# Designing a nanobody against Moorena CutA

The target is the divalent cation tolerance protein CutA from Moorena.

Target sequence: MKLYYVTLNTTEEASKISKELLEQKLAVCTNWFPITCAYSWEGKIVEEPETVLIIKTQSGYREEIEQVISKYITYTNFIAELSPESVNSGFREWLNKEVYLKG

Starting nanobody, numbered sequentially along the chain: QVQLVESGGGLVQAGGSLRLSCAASGFTIRNTHARWYRQAPGKEREWVAAIIPYSNKTYYADSVKGRFTISRDNAKNTVYLQMNSLKPEDTAVYYCNVAKELRPGVVDEYWGQGTQVTVSA

Every structure and outcome here is a computational prediction, not a measurement.

## Trial 1: R35H/G105R

In the nanobody's CDR1, Arg35 hydrogen-bonds to the backbone of target Lys71. In CDR3, Gly105 makes a backbone hydrogen bond to target Asn9.

The pair outperforms the starting design in silico and becomes the current lead. His35 only grazes target Ser70, Ile73 and Thr74. Arg105 keeps the backbone bond, adds hydrogen bonds to Asn9 and the Pro49 backbone, and forms salt bridges with target Glu48 and Glu50. Placing a positive charge by two carboxylates probably helps, though this trial cannot separate the replacements.

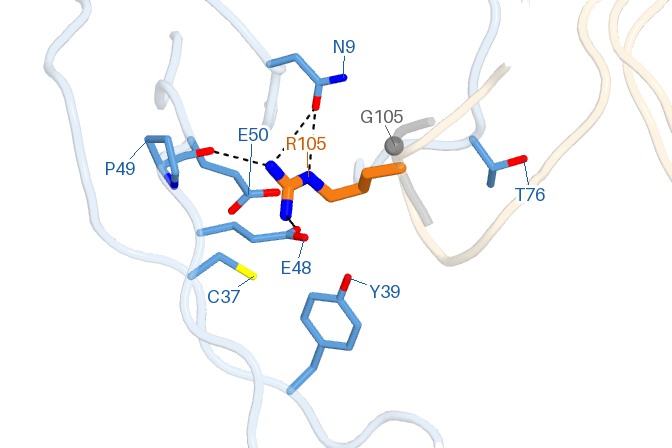
G105R near target Asn9, Glu48 and Glu50, with the old side chain gray, the new one orange and target residues blue. Only one of the repeated predictions is pictured each time, with dashes for its possible hydrogen bonds; the text goes by what most predictions agree on, which may be fewer bonds.

## Trial 2: R105F

The binder's Arg105 engages Asn9, Glu48, Pro49 and Glu50 on the target.

With phenylalanine there, the design underperforms the current lead in silico. Phe105 keeps the backbone bond to Asn9 and rests against target Tyr39, but both salt bridges disappear. Aromatic packing seems a poor exchange for charge pairing here.

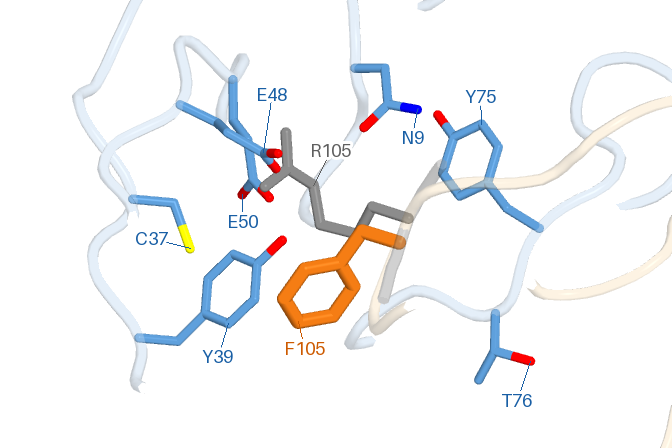
R105F with target Asn9, Tyr39, Glu48 and Glu50.

## Trial 3: R105A

This replacement cuts the binder's Arg105, which bridges target Glu48 and Glu50, down to a methyl group.

The variant underperforms in silico and is dropped. Ala105 retains only the backbone bond to target Asn9, and binder His33 and Pro104 also lose contacts. Since a small residue fails to substitute too, the arginine side chain appears to contribute in its own right.

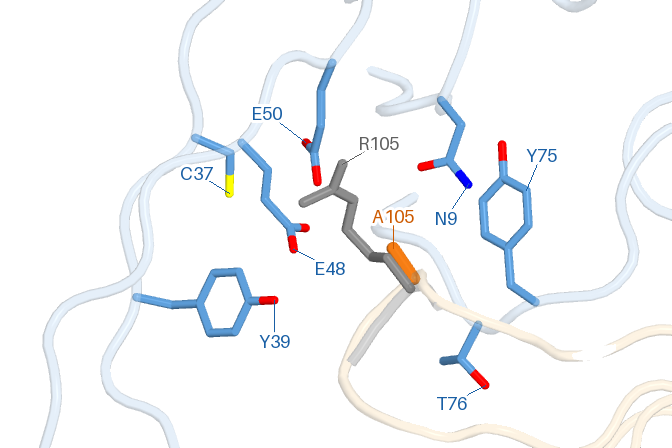
R105A with target Asn9, Glu48 and Glu50.

## Trial 4: P104S/R105F

In CDR3, Pro104 lies against target Tyr39 and Trp41, with a backbone hydrogen bond to Tyr39. Its neighbor Arg105 pairs with the target's two glutamates.

This combination underperforms the current lead by a wide margin in silico, and no reliable binding mode emerges. R105F alone was less damaging, so serine adds to the loss in this background, perhaps by removing proline's packing and its restraint on the loop.

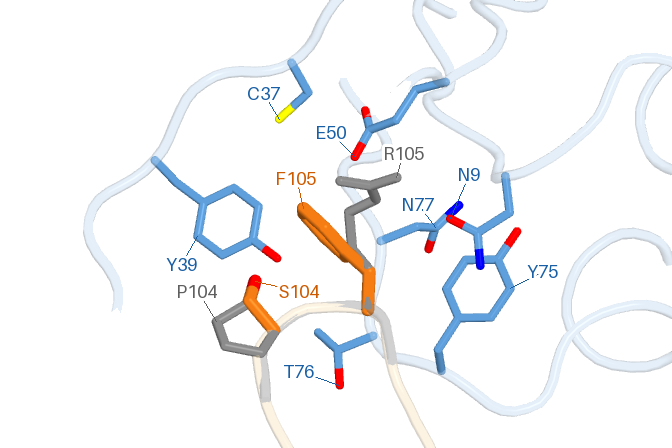
P104S/R105F near target Asn9, Tyr39 and Glu50.

## Trial 5: K57D/Y59H

In CDR2, Lys57 forms salt bridges with Glu63 and Glu66 on a target helix. Binder Tyr59 hydrogen-bonds to Glu66 and leans on Glu66, Gln67 and Ser70.

In silico the variant is about level with the current lead, which stays. Asp57 has no lasting contact, while His59 keeps the packing without the hydrogen bond. Tolerance of a charge reversal suggests that these salt bridges add little, possibly because they are exposed to solvent.

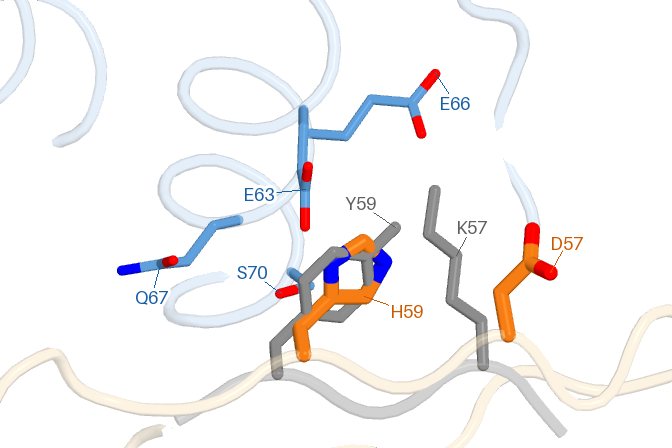
K57D/Y59H with target Glu63, Glu66, Gln67 and Ser70.

## Trial 6: P104A/R105P

The binder's Pro104 sits on target Tyr39 and Trp41, while Arg105 reaches Asn9, Glu48 and Glu50.

The result underperforms heavily in silico, and the nanobody cannot be placed with confidence. Proline at 105 has neither a charge nor a backbone NH, and shifting the proline along by one residue may also reshape the loop.

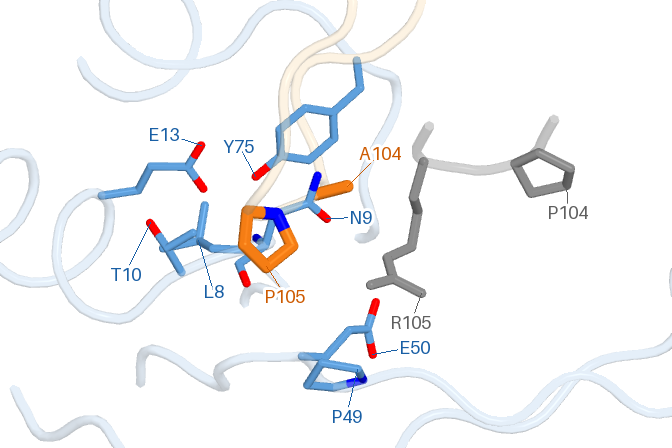
P104A/R105P overlaid on the earlier design's pose, near target Asn9, Pro49 and Glu50.

## Trial 7: L102I/R105E

CDR3 Leu102 just brushes target Trp41, and Arg105 is salt-bridged to target Glu48 and Glu50.

Here the design severely underperforms the current lead in silico. Ile102 brushes Trp41 much as leucine did. Glu105 keeps the backbone bond to Asn9 but brings a negative charge close to both glutamates. Repulsion is the likeliest cause, although the isoleucine is not tested separately.

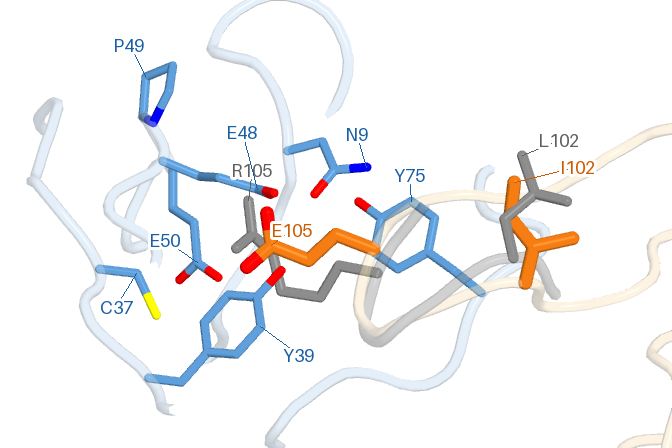
L102I/R105E with target Asn9, Glu48 and Glu50.

## Trial 8: P104A/R105K

Binder Pro104 contacts target Tyr39 and Trp41, and Arg105 contacts both target glutamates as well as Asn9.

The variant underperforms in silico and is not kept. Ala104 holds on to Tyr39 but loses Trp41. Lys105 forms a salt bridge only with Glu50 and retains just the backbone bond to Asn9. A single ammonium group may serve fewer partners than arginine's broad guanidinium, though losing the proline could also contribute.

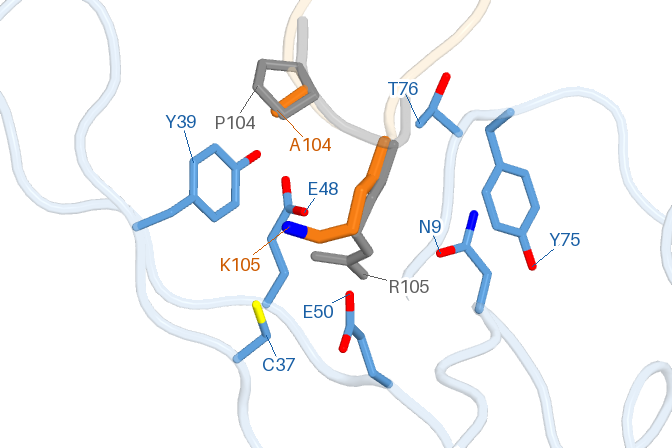
P104A/R105K with target Asn9, Tyr39, Glu48 and Glu50.

## Trial 9: Y59R/R103E

The binder's Tyr59 lies along target Glu66, Gln67 and Ser70. In CDR3, Arg103 hydrogen-bonds to target Tyr39, packs against Trp41 and forms a salt bridge with Glu48.

A large drop follows: the design underperforms in silico and has no dependable predicted pose. Glu103 would put a negative charge beside Glu48, a plausible cause, but Arg59 may share the blame.

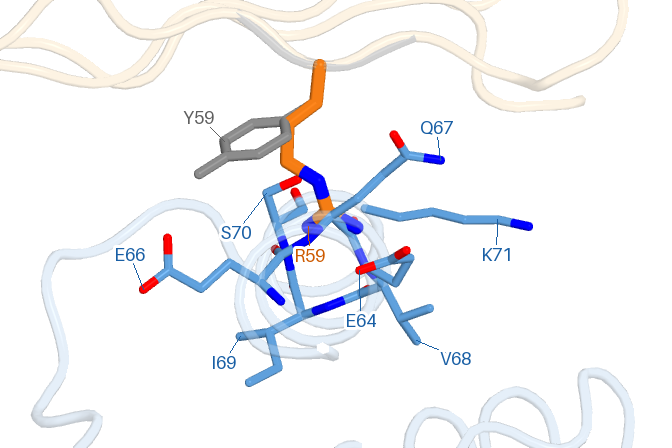
Y59R overlaid on the earlier design's pose, near target Glu66, Gln67 and Ser70.

## Trial 10: Y59M/R105H

Binder Tyr59 hydrogen-bonds to target Glu66 and packs on its helix, while Arg105 bridges target Glu48 and Glu50.

The current lead stays, as this pair underperforms it in silico. Met59 touches Gln67 and Ser70 but loses Glu66. His105 hydrogen-bonds to Asn9 and both glutamates, without salt bridges. A mostly neutral histidine may be unable to match a full positive charge, though the methionine's share is unknown.

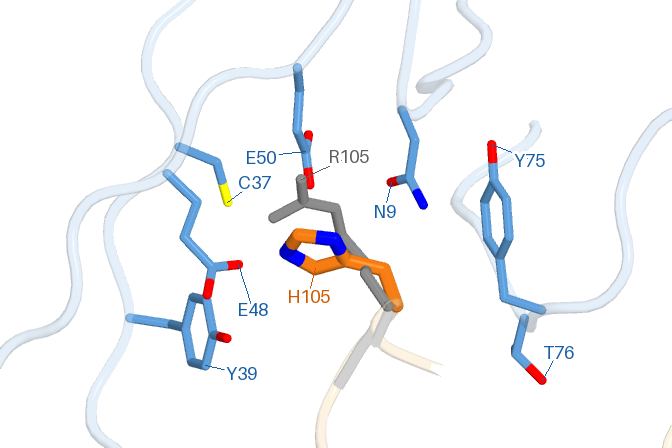
R105H with target Asn9, Glu48 and Glu50.

## Trial 11: T28S/A99N

CDR1 Thr28 has no persistent contact with the target. Ala99, at the start of CDR3, packs against target Thr74.

This variant outperforms the current lead in silico and takes its place. Ser28 remains off the interface and Asn99 still sits against Thr74. Binder Glu109 loses its contacts with Thr74, and Pro104 its backbone bond to target Tyr39. The contacts do not explain the gain.

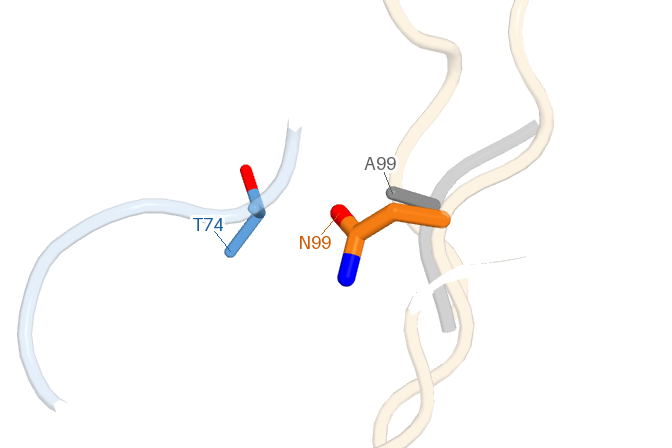
A99N beside target Thr74.

## Trial 12: H35R/N99A

The binder's His35 and Asn99 both rest against target Thr74, and both return here to their starting identities.

Reverting them gives a design that underperforms in silico. Arg35 regains its bond to the backbone of target Lys71 and Ala99 still touches Thr74, but binder His33 loses its packing and backbone bond with target Tyr75. At least one of His35 and Asn99 therefore seems useful, perhaps by helping to seat His33.

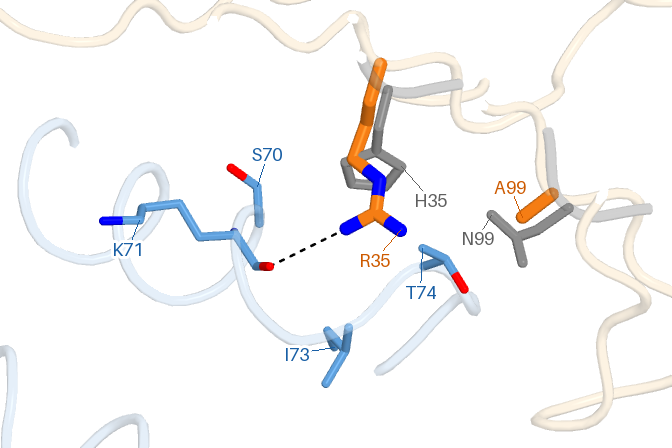
H35R/N99A with target Ser70, Lys71, Ile73 and Thr74.

## Trial 13: S55T

Ser55, in the binder's CDR2, makes no consistent contact with the target.

The variant roughly matches the current lead in silico and is not adopted. Thr55 is also clear of the target, so its extra methyl group probably has nothing to act on.

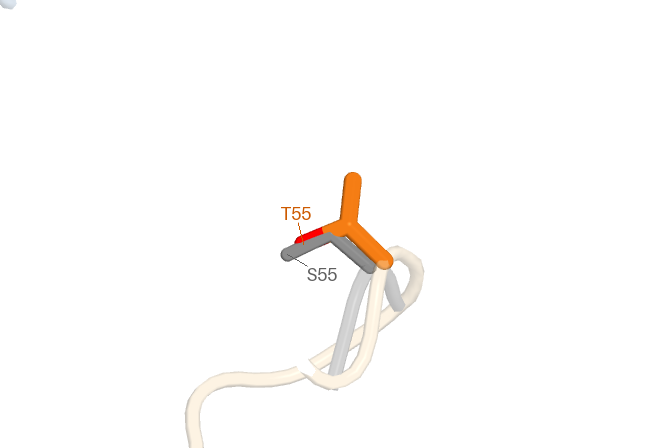
S55T, with no target residue close enough to be drawn.

## Trial 14: P53V/N99I

CDR2 Pro53 lightly touches target Thr76, and binder Asn99 packs against target Thr74.

In silico, the pair underperforms drastically, leaving no trustworthy pose. Both new residues are beta-branched. Isoleucine may crowd Thr74 where alanine and asparagine fit, or CDR2 may need proline to hold its shape.

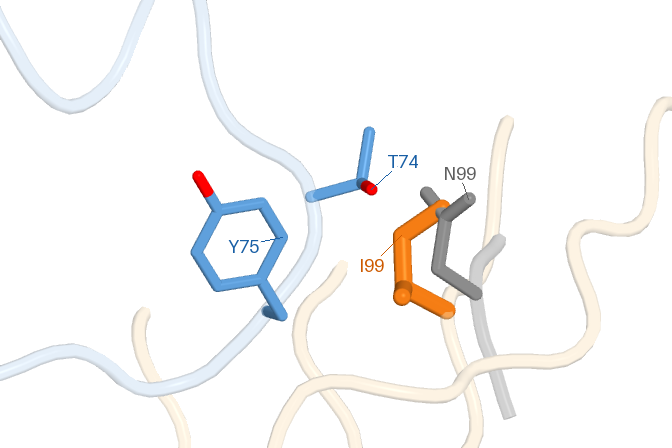
N99I near target Thr74 and Tyr75.

## Trial 15: Y54F

The binder's Tyr54, in CDR2, has no stable partner on the target.

Removing its hydroxyl makes no appreciable difference in silico, and the current lead is retained. Phe54 has no stable partner either, consistent with a position outside the working interface.

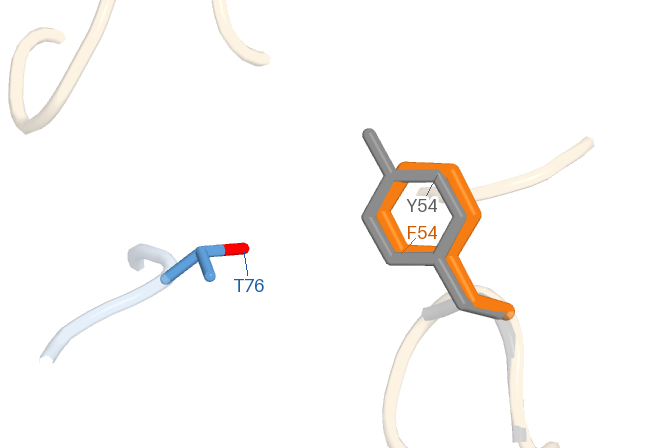
Y54F near target Thr76.

## Trial 16: H35R/P53G

Binder His35 packs against target Thr74, and Pro53 skims target Thr76.

This design falls far behind, underperforming the current lead in silico. Arg35 hydrogen-bonds to the backbones of target Ser70 and Ile73, Gly53 makes no steady contact, and binder His33 loses its bond to the backbone of target Tyr75. Both variants lacking Pro53 fare very poorly, hinting at a structural role, but each carries a second replacement.

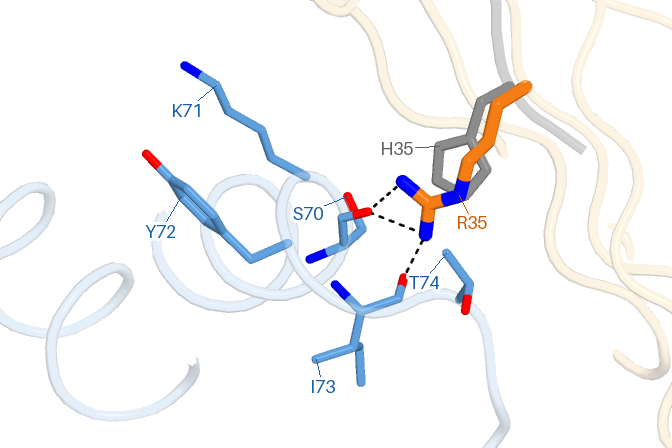
H35R with target Ser70, Ile73 and Thr74.

## Trial 17: H33Y

In CDR1, His33 packs against target Thr74 and Tyr75 and hydrogen-bonds to the Tyr75 backbone.

Tyrosine outperforms histidine in silico, and this design becomes the current lead. Tyr33 gives up the hydrogen bond but spreads across target Ser70, Ile73, Thr74 and Tyr75. Binder His35 gains a bond to the Ile73 backbone and Val107 now touches Thr74, while Glu101 loses its bonds to target Thr76. The larger ring probably covers this helix-to-loop junction well enough to outweigh the lost bonds.

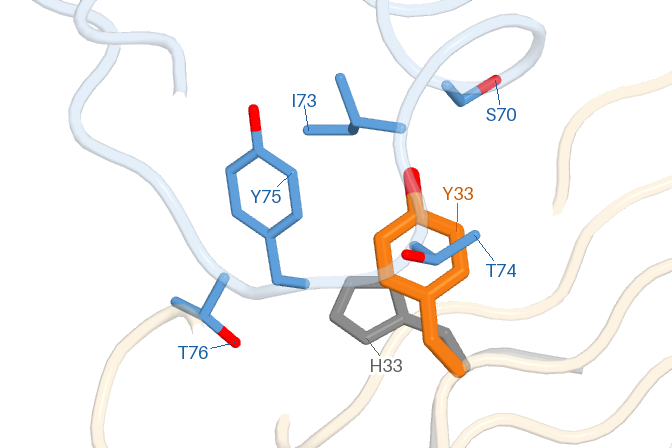
H33Y with target Ser70, Ile73, Thr74 and Tyr75.

## Trial 18: Y59H/L102P

The binder's Tyr59 bonds to target Glu66 and packs along Glu66, Gln67 and Ser70. Leu102 makes only glancing contact with target Trp41.

The variant underperforms the current lead substantially in silico. His59 touches only Gln67, and Pro102 has no regular partner. Binder Pro104 loses Trp41, and Arg105 loses a hydrogen bond to target Asn9. Since His59 was tolerated alongside K57D, distortion of CDR3 by the new proline is the likelier explanation.

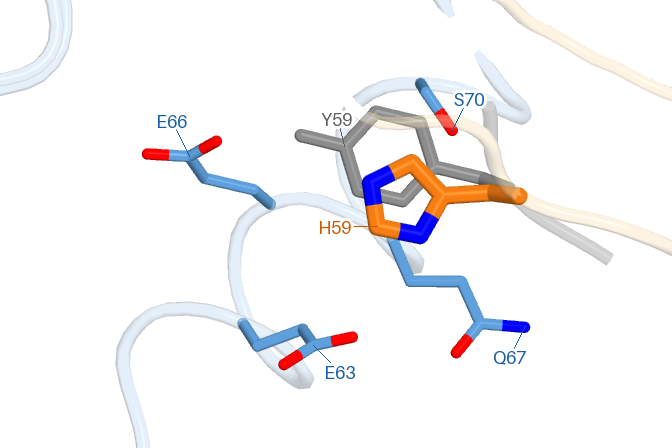
Y59H with target Glu66, Gln67 and Ser70.

## Trial 19: R105Y

Binder Arg105 hydrogen-bonds to target Asn9, forms salt bridges with Glu48 and Glu50, and packs against Glu50 and Tyr75.

With tyrosine, the design underperforms by a long way in silico, and no convincing complex is predicted. The lost charge probably matters, and a rigid ring may fit poorly. Why it fares worse than phenylalanine did in an earlier background is unclear.

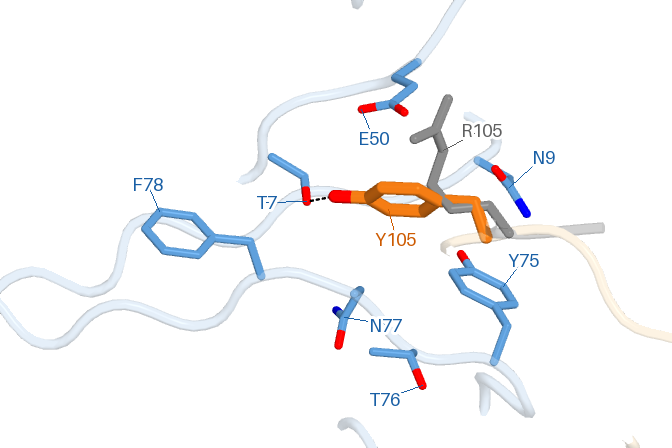
R105Y near target Asn9, Glu50 and Tyr75.

## The final design

The best design is the lead from trial 17, carrying T28S/H33Y/R35H/A99N/G105R. It far outperforms the starting nanobody in silico, and its interface is confidently predicted.

Final sequence: QVQLVESGGGLVQAGGSLRLSCAASGFSIRNTYAHWYRQAPGKEREWVAAIIPYSNKTYYADSVKGRFTISRDNAKNTVYLQMNSLKPEDTAVYYCNVNKELRPRVVDEYWGQGTQVTVSA

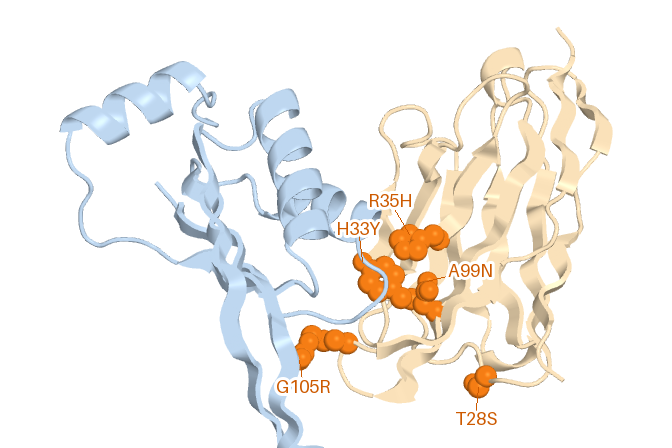
The final complex, with the target pale blue, the binder pale orange and side chains that differ from the start as orange spheres.

## What this target wants from a binder

The predictions most clearly favor arginine at binder position 105, where it can reach target Glu48, Glu50 and Asn9 together. Beside it, they favor keeping Arg103 and Pro104 against target Tyr39 and Trp41, with Arg103 also pairing with Glu48, though these two were only replaced in combinations.

Over target Ser70, Ile73, Thr74 and Tyr75, the models prefer tyrosine's broad ring at binder position 33. They also favor His35 and Asn99 as a pair, with Val107 packing nearby.

Binder Trp47, Lys57, Tyr59, Tyr60 and Lys65 contact the target helix from Glu63 to Lys71. Positions 57 and 59 tolerate at least one joint change, and conservative replacements at 54 and 55 make little difference.

The predictions argue against acidic residues facing target Glu48 and Glu50, and against small or aromatic residues at binder position 105. More tentatively, they disfavor new prolines in CDR3, loss of Pro53 or Pro104, and isoleucine at 99.